# Side-chain swaps in a minibinder against a bacterial monooxygenase

The target was the antibiotic biosynthesis monooxygenase from a Chloroflexota bacterium.

Target sequence: MAEVAIVRRVFLLPGREADALAWLHHTEPLRRAAGQTRQFVVRGLIDSHEYQWIQFWRSYEAYDTWRRGPTRADLNDQRGRFMTHEPTRAYDVVE

Starting binder sequence: RLVEFPDGEEFTPLEFAAYVAEAVESDGSMSPRSRRHWMRTLERRLRAYAAGDEDAFFTDDDDD

All structures and binding changes described here were predicted by computation, and none was measured.

## 1. Positions 33 and 62

When binder arginine 33 was swapped to tyrosine and aspartate 62 to asparagine, the predicted verdict for binding was essentially no change. In helix 2, Tyr33 still lay against target Phe11 and traded a salt bridge to target Glu86 for a hydrogen bond. Removing a positive charge near target Arg9 may have offset that trade. The starting binder remained the current lead.

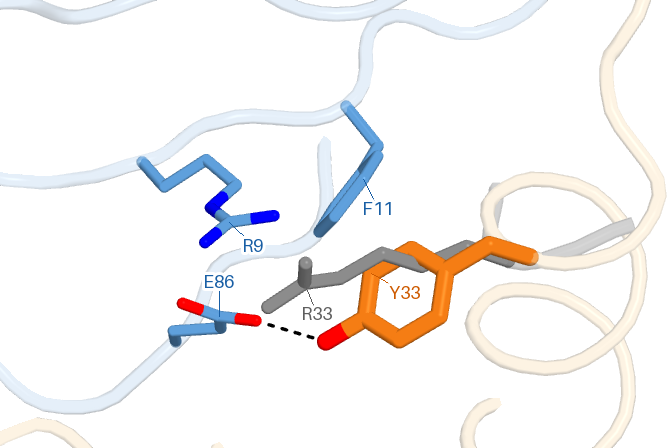
Binder arginine 33 (gray) to tyrosine (orange), with target Arg9, Phe11 and Glu86 in blue. Dashes in these pictures mark polar contacts in a single prediction; only those that persist from model to model count as bonds in the text.

## 2. Positions 7, 29, 31 and 37

Predicted binding with aspartate 7 to asparagine, serine 29 to isoleucine, serine 31 to histidine and histidine 37 to aspartate worsened. In the binder's loops, Asn7 lost the salt bridge to target Arg16, His31 lost hydrogen bonding to target Asp47, and Ile29 only grazed target His49. In helix 2, Asp37 put a negative charge beside target Glu86, a likely further cost.

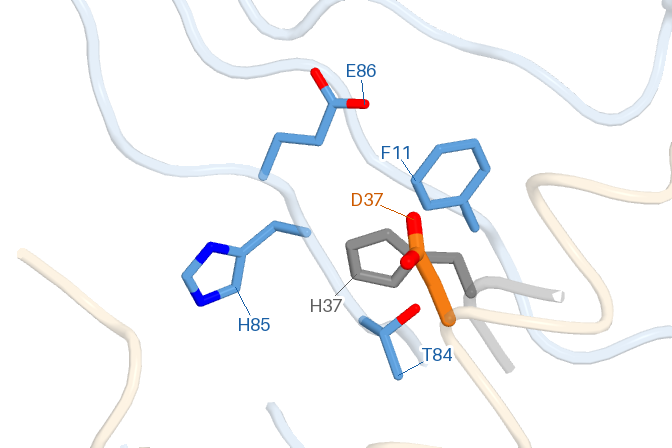
Binder histidine 37 to aspartate, with target Phe11 and Glu86.

## 3. Positions 5 and 63

With phenylalanine 5 to aspartate and aspartate 63 to valine, the binder was predicted to hold the target less tightly. Phe5, in strand 1, had rested against target Arg16, Arg81 and Phe82. Asp5 found no lasting partner, and the salt bridges from binder Asp7 and Glu9 to target Arg16 disappeared. Tail position 63 stayed free, making the lost ring the likelier cause.

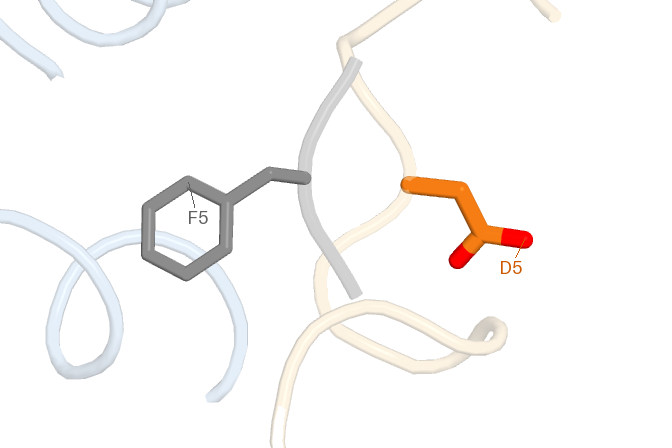
Binder phenylalanine 5 to aspartate, with the old binder overlaid on the new pose.

## 4. Positions 33 and 62

For predicted binding, arginine 33 to valine with aspartate 62 to leucine was roughly neutral. Binder Val33 kept contact with target Phe11, shedding the attraction to target Glu86 along with the likely repulsion from target Arg9. In the tail, Leu62 settled against target His85 and Asp63 hydrogen-bonded to target Thr88, without net benefit. Neither swap was kept.

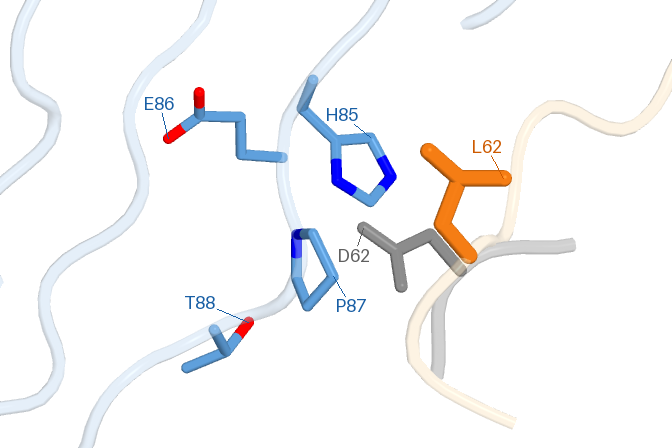
Binder aspartate 62 to leucine, with target His85 and Thr88.

## 5. Positions 27 and 37

When aspartate 27 to isoleucine and histidine 37 to arginine were introduced, the predicted verdict was severe impairment. Binder loop residue Asp27 had touched target Pro14 and hydrogen-bonded to target His49, while His37 had lain against target Phe11 and Glu86. The new design could not be placed reliably, so no new contacts could explain the drop.

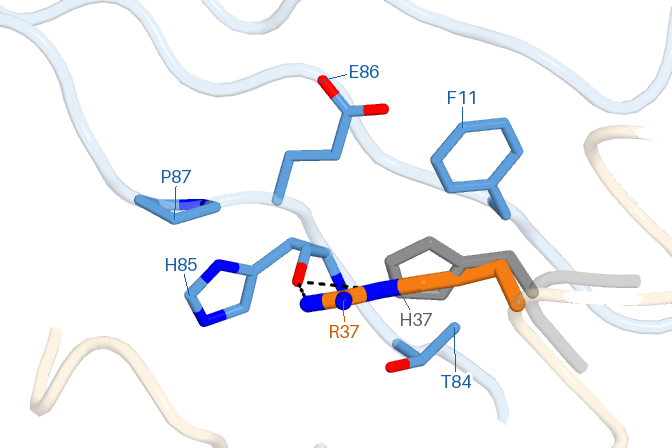
Binder histidine 37 to arginine, with target Phe11, Thr84 and Glu86.

## 6. Positions 1, 20, 23 and 30

Modelled binding with arginine 1 to tyrosine, valine 20 to tyrosine, alanine 23 to glutamate and methionine 30 to tryptophan worsened. Binder Arg1 had formed a salt bridge with target Asp77, which tyrosine could not replace. The other swaps enlarged side chains facing target Leu13, Pro14 and His49. Crowding was plausible, but the new pose was too uncertain to show it.

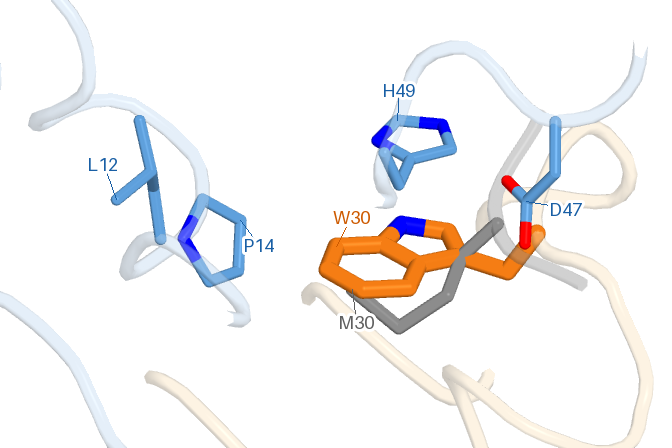
Binder methionine 30 to tryptophan, with target Pro14 and His49.

## 7. Positions 20, 37, 59 and 61

With valine 20 to alanine, histidine 37 to valine, threonine 59 to arginine and aspartate 61 to serine, the binder was predicted to bind more tightly. In the tail, Arg59 gained a salt bridge to target Asp77, while Ser61 merely brushed target His85. Ala20 still touched target Leu13, and Val37 target Phe11. Binder Val24 now reached target Pro14, suggesting that smaller side chains let the helices settle closer. This design became the current lead, carrying all four swaps forward.

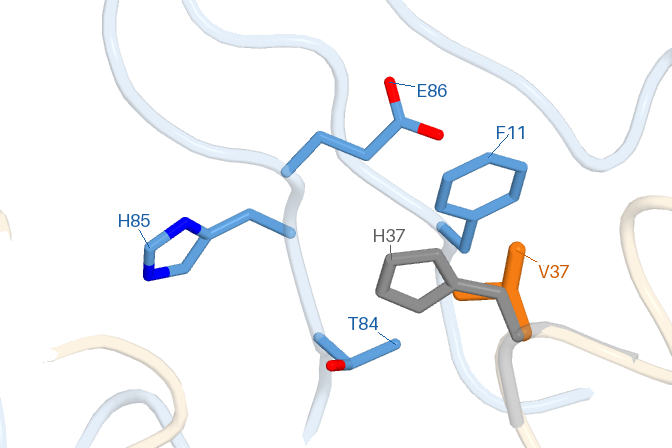
Binder histidine 37 to valine, with target Phe11 and Glu86.

## 8. Positions 19 and 45

For computed binding, tyrosine 19 to arginine with arginine 45 to threonine was detrimental. Tyr19, in binder helix 1, had hydrogen-bonded to target Arg16, and Arg45, in helix 2, to the backbone of target Gly80 and Met83. Neither replacement kept a stable contact. Threonine was probably too short, and arginine a poor partner for another arginine.

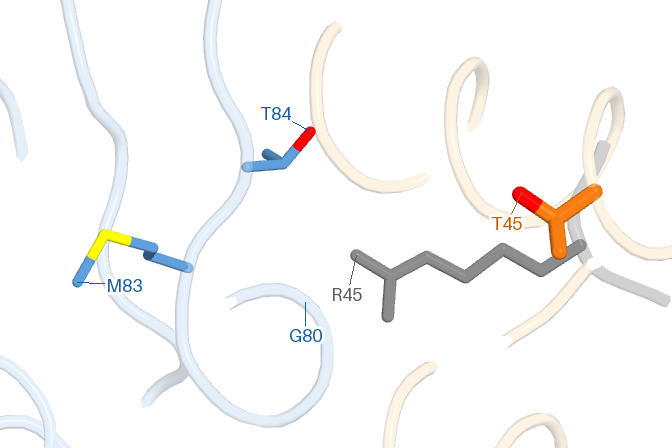
Binder arginine 45 to threonine, with target Gly80, Met83 and Thr84.

## 9. Positions 11 and 16

When binder phenylalanine 11 was swapped to arginine and phenylalanine 16 to histidine, the predicted verdict was impairment. Arg11, in strand 2, gained a backbone hydrogen bond to target Arg81 but brought positive charge near target Arg16. His16, in helix 1, lost contact with target Leu13, and binder Val3 and Glu4 let go of target Arg81. Repulsion and poorer hydrophobic packing could both have contributed.

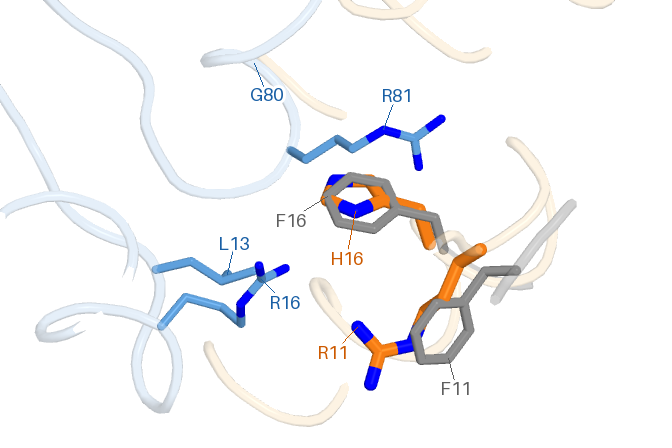
Binder phenylalanine 16 to histidine and phenylalanine 11 to arginine, with target Leu13, Arg16 and Arg81.

## 10. Positions 20 and 59

Predicted binding with alanine 20 to valine and arginine 59 to threonine worsened. Binder Thr59 lost the salt bridge to target Asp77. Val20 still met target Leu13, but binder Val24 and Asp27 came away from target Pro14. Because this reversed half of design 7, it indicated that Ala20, Arg59 or both mattered.

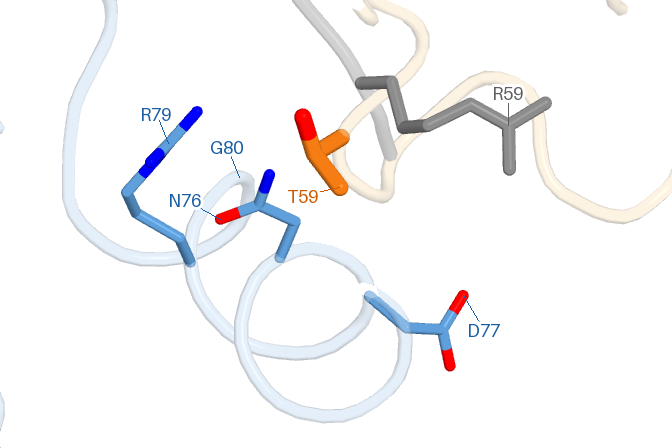
Binder arginine 59 to threonine, with target Asn76 and Asp77.

## 11. Positions 7 and 31

With aspartate 7 to tryptophan and serine 31 to histidine, the binder was expected to bind less tightly. Binder Trp7 found target Trp23 and Phe82 but gave up the salt bridge to target Arg16. His31 touched target Asp47 without serine's hydrogen bond. The added aromatic packing apparently did not repay these polar losses, which design 2 had shared.

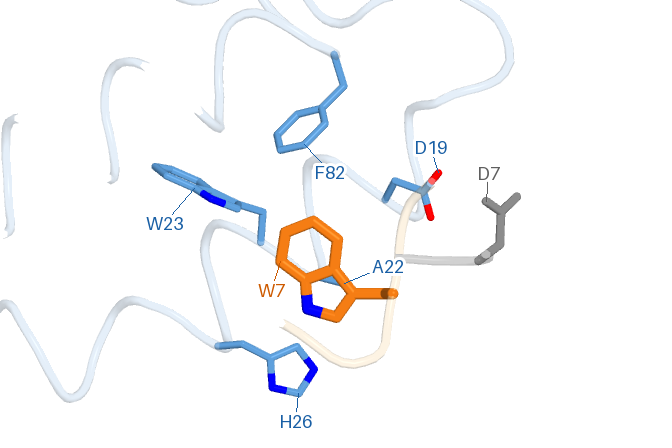
Binder aspartate 7 to tryptophan, with target Trp23 and Phe82 and the old binder overlaid on the new pose.

## 12. Positions 30 and 38

For predicted binding, methionine 30 to tyrosine with tryptophan 38 to phenylalanine was strongly detrimental. Trp38, in binder helix 2, had spanned target Phe11 to Leu13 and Phe82 to Thr84, hydrogen-bonding to the backbone of target Leu12. Phenylalanine, smaller and lacking the ring NH, lost that bond and contact with target Leu12, Phe82 and Met83. Binder Tyr30 still met target Pro14 and His49, so losing tryptophan seemed the larger cost.

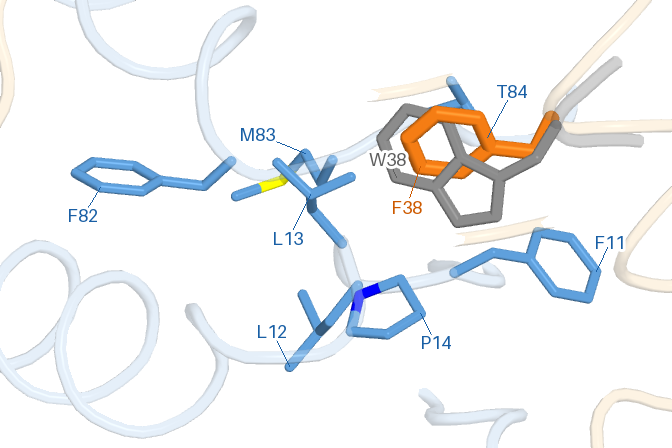
Binder tryptophan 38 to phenylalanine, with target Phe11 to Pro14 and Phe82 to Thr84.

## 13. Positions 30 and 41

When methionine 30 to leucine and threonine 41 to serine were introduced, the predicted verdict was improvement. Binder Leu30 still leaned on target Pro14 and His49, and Ser41, in helix 2, kept the hydrogen bond to target Thr84. Binder Ser29 replaced Asp27 as the hydrogen-bond partner of target His49. Such similar contacts did not clearly explain the gain. The design became the current lead with both swaps.

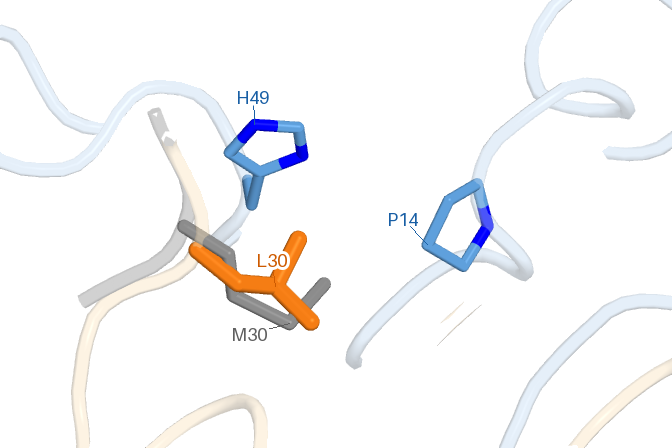
Binder methionine 30 to leucine, with target Pro14 and His49.

## 14. Positions 33 and 62

Computed binding with arginine 33 to histidine and aspartate 62 to glutamine improved. Binder His33 stayed against target Phe11 and hydrogen-bonded to target Glu86, without arginine's charge near target Arg9. Gln62 skimmed target His85 and Pro87. Charge relief was at most a partial explanation, since tyrosine and valine had offered it in the starting binder without a gain. Both swaps passed into the current lead.

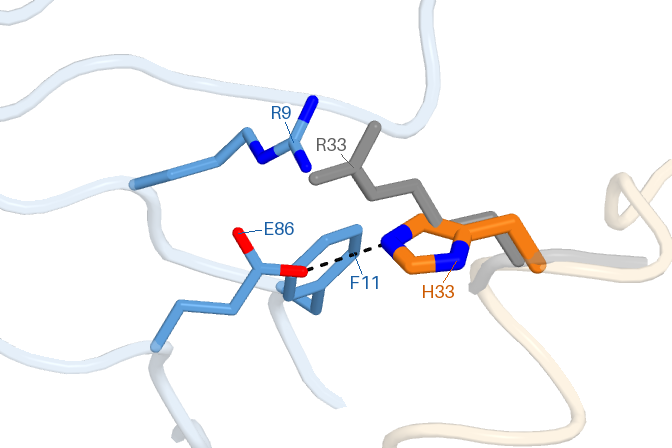
Binder arginine 33 to histidine, with target Arg9, Phe11 and Glu86.

## 15. Positions 4, 7, 20 and 64

With glutamate 4 to tryptophan, aspartate 7 to glutamate, alanine 20 to isoleucine and aspartate 64 to methionine, the binder was predicted to bind far less tightly. At the binder's end, Met64 lost the salt bridges to target Arg8 and Arg72. Glu7, though still acidic, lost the bridge to target Arg16. Trp4 met target Ala22, Trp23 and His26 while its backbone released target Arg81, and position 20 stayed marginal. The polar losses probably added up.

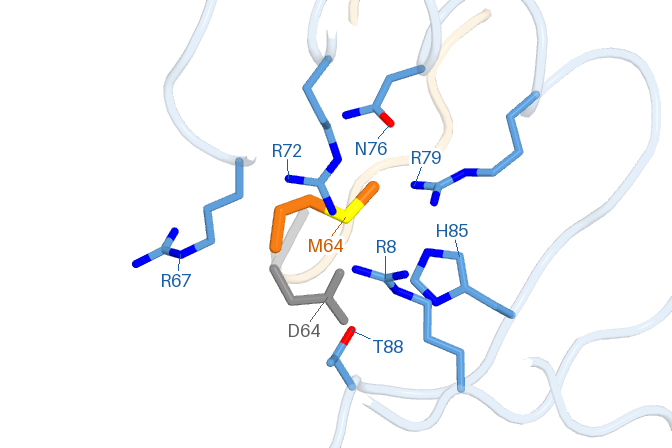
Binder aspartate 64 to methionine, with target Arg8, Arg67 and Arg72.

## 16. Positions 30 and 33

For modelled binding, leucine 30 to asparagine with histidine 33 to tryptophan was strongly detrimental. No reliable placement emerged, leaving the cause open. Polar Asn30 may have replaced leucine poorly against target Pro14, or bulky Trp33 may not have fitted beside target Phe11.

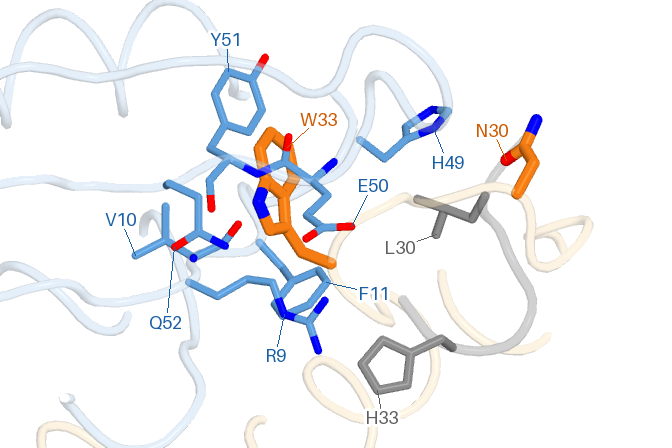
Binder histidine 33 to tryptophan and leucine 30 to asparagine, overlaid on the earlier pose, with target Arg9, Phe11 and His49.

## 17. Positions 29 and 30

When serine 29 to tyrosine and leucine 30 to glutamine were introduced, the predicted verdict was impairment. Binder Tyr29 lost the hydrogen bond to target His49, and Gln30 made only glancing contact with target Pro14 and His49. Either loss could have loosened this loop, and neither swap was kept.

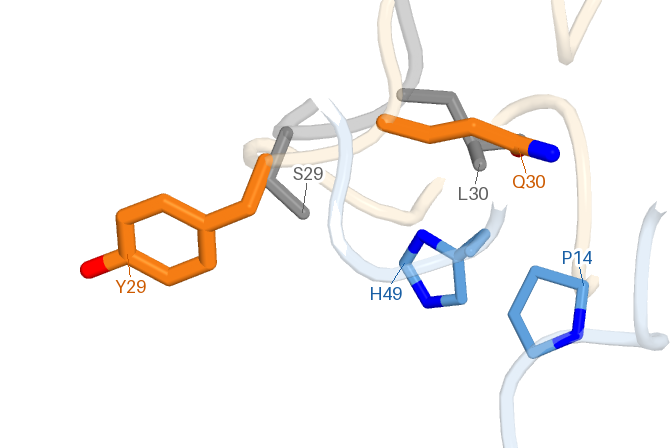
Binder leucine 30 to glutamine and serine 29 to tyrosine, with target Pro14 and His49.

## The final design

Design 14 was the best overall, with predicted binding far better than at the start. It carried Ala20, Val37, Arg59 and Ser61 from design 7, Leu30 and Ser41 from design 13, and its own His33 and Gln62.

Final binder sequence: RLVEFPDGEEFTPLEFAAYAAEAVESDGSLSPHSRRVWMRSLERRLRAYAAGDEDAFFRDSQDD

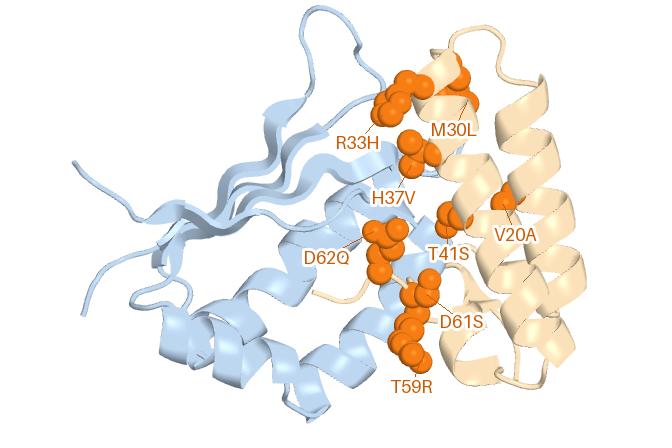
The final complex, with the target pale blue, the binder pale orange and the changed side chains as orange spheres.

## What this target wanted

The predictions favored an aromatic core. Binder Trp38 combined broad packing with hydrogen bonds to the backbone of target Phe11 and Leu12, while binder Phe5 and Phe16 lay against target Arg81. Around that core they favored modest side chains: Ala20 near target Leu13, hydrophobic Leu30 on target Pro14 and His49, and His33 and Val37 on target Phe11.

They also favored matched charges, with binder Asp7 and Glu9 at target Arg16, Asp64 at target Arg8 and Arg72, and Arg1 and Arg59 near target Asp77. Binder serines 29, 31 and 41 supplied hydrogen bonds to target His49, Asp47 and Thr84, respectively. Binder Tyr19 reached target Arg16, and the long Arg45 reached the target backbone.

The predictions disfavored designs that shrank the core aromatics, removed the salt bridges at binder positions 7 or 64, introduced like-charge neighbours, enlarged position 20, or put an amide or aromatic side chain at position 30. Because every design combined swaps, each single-position preference remained an inference.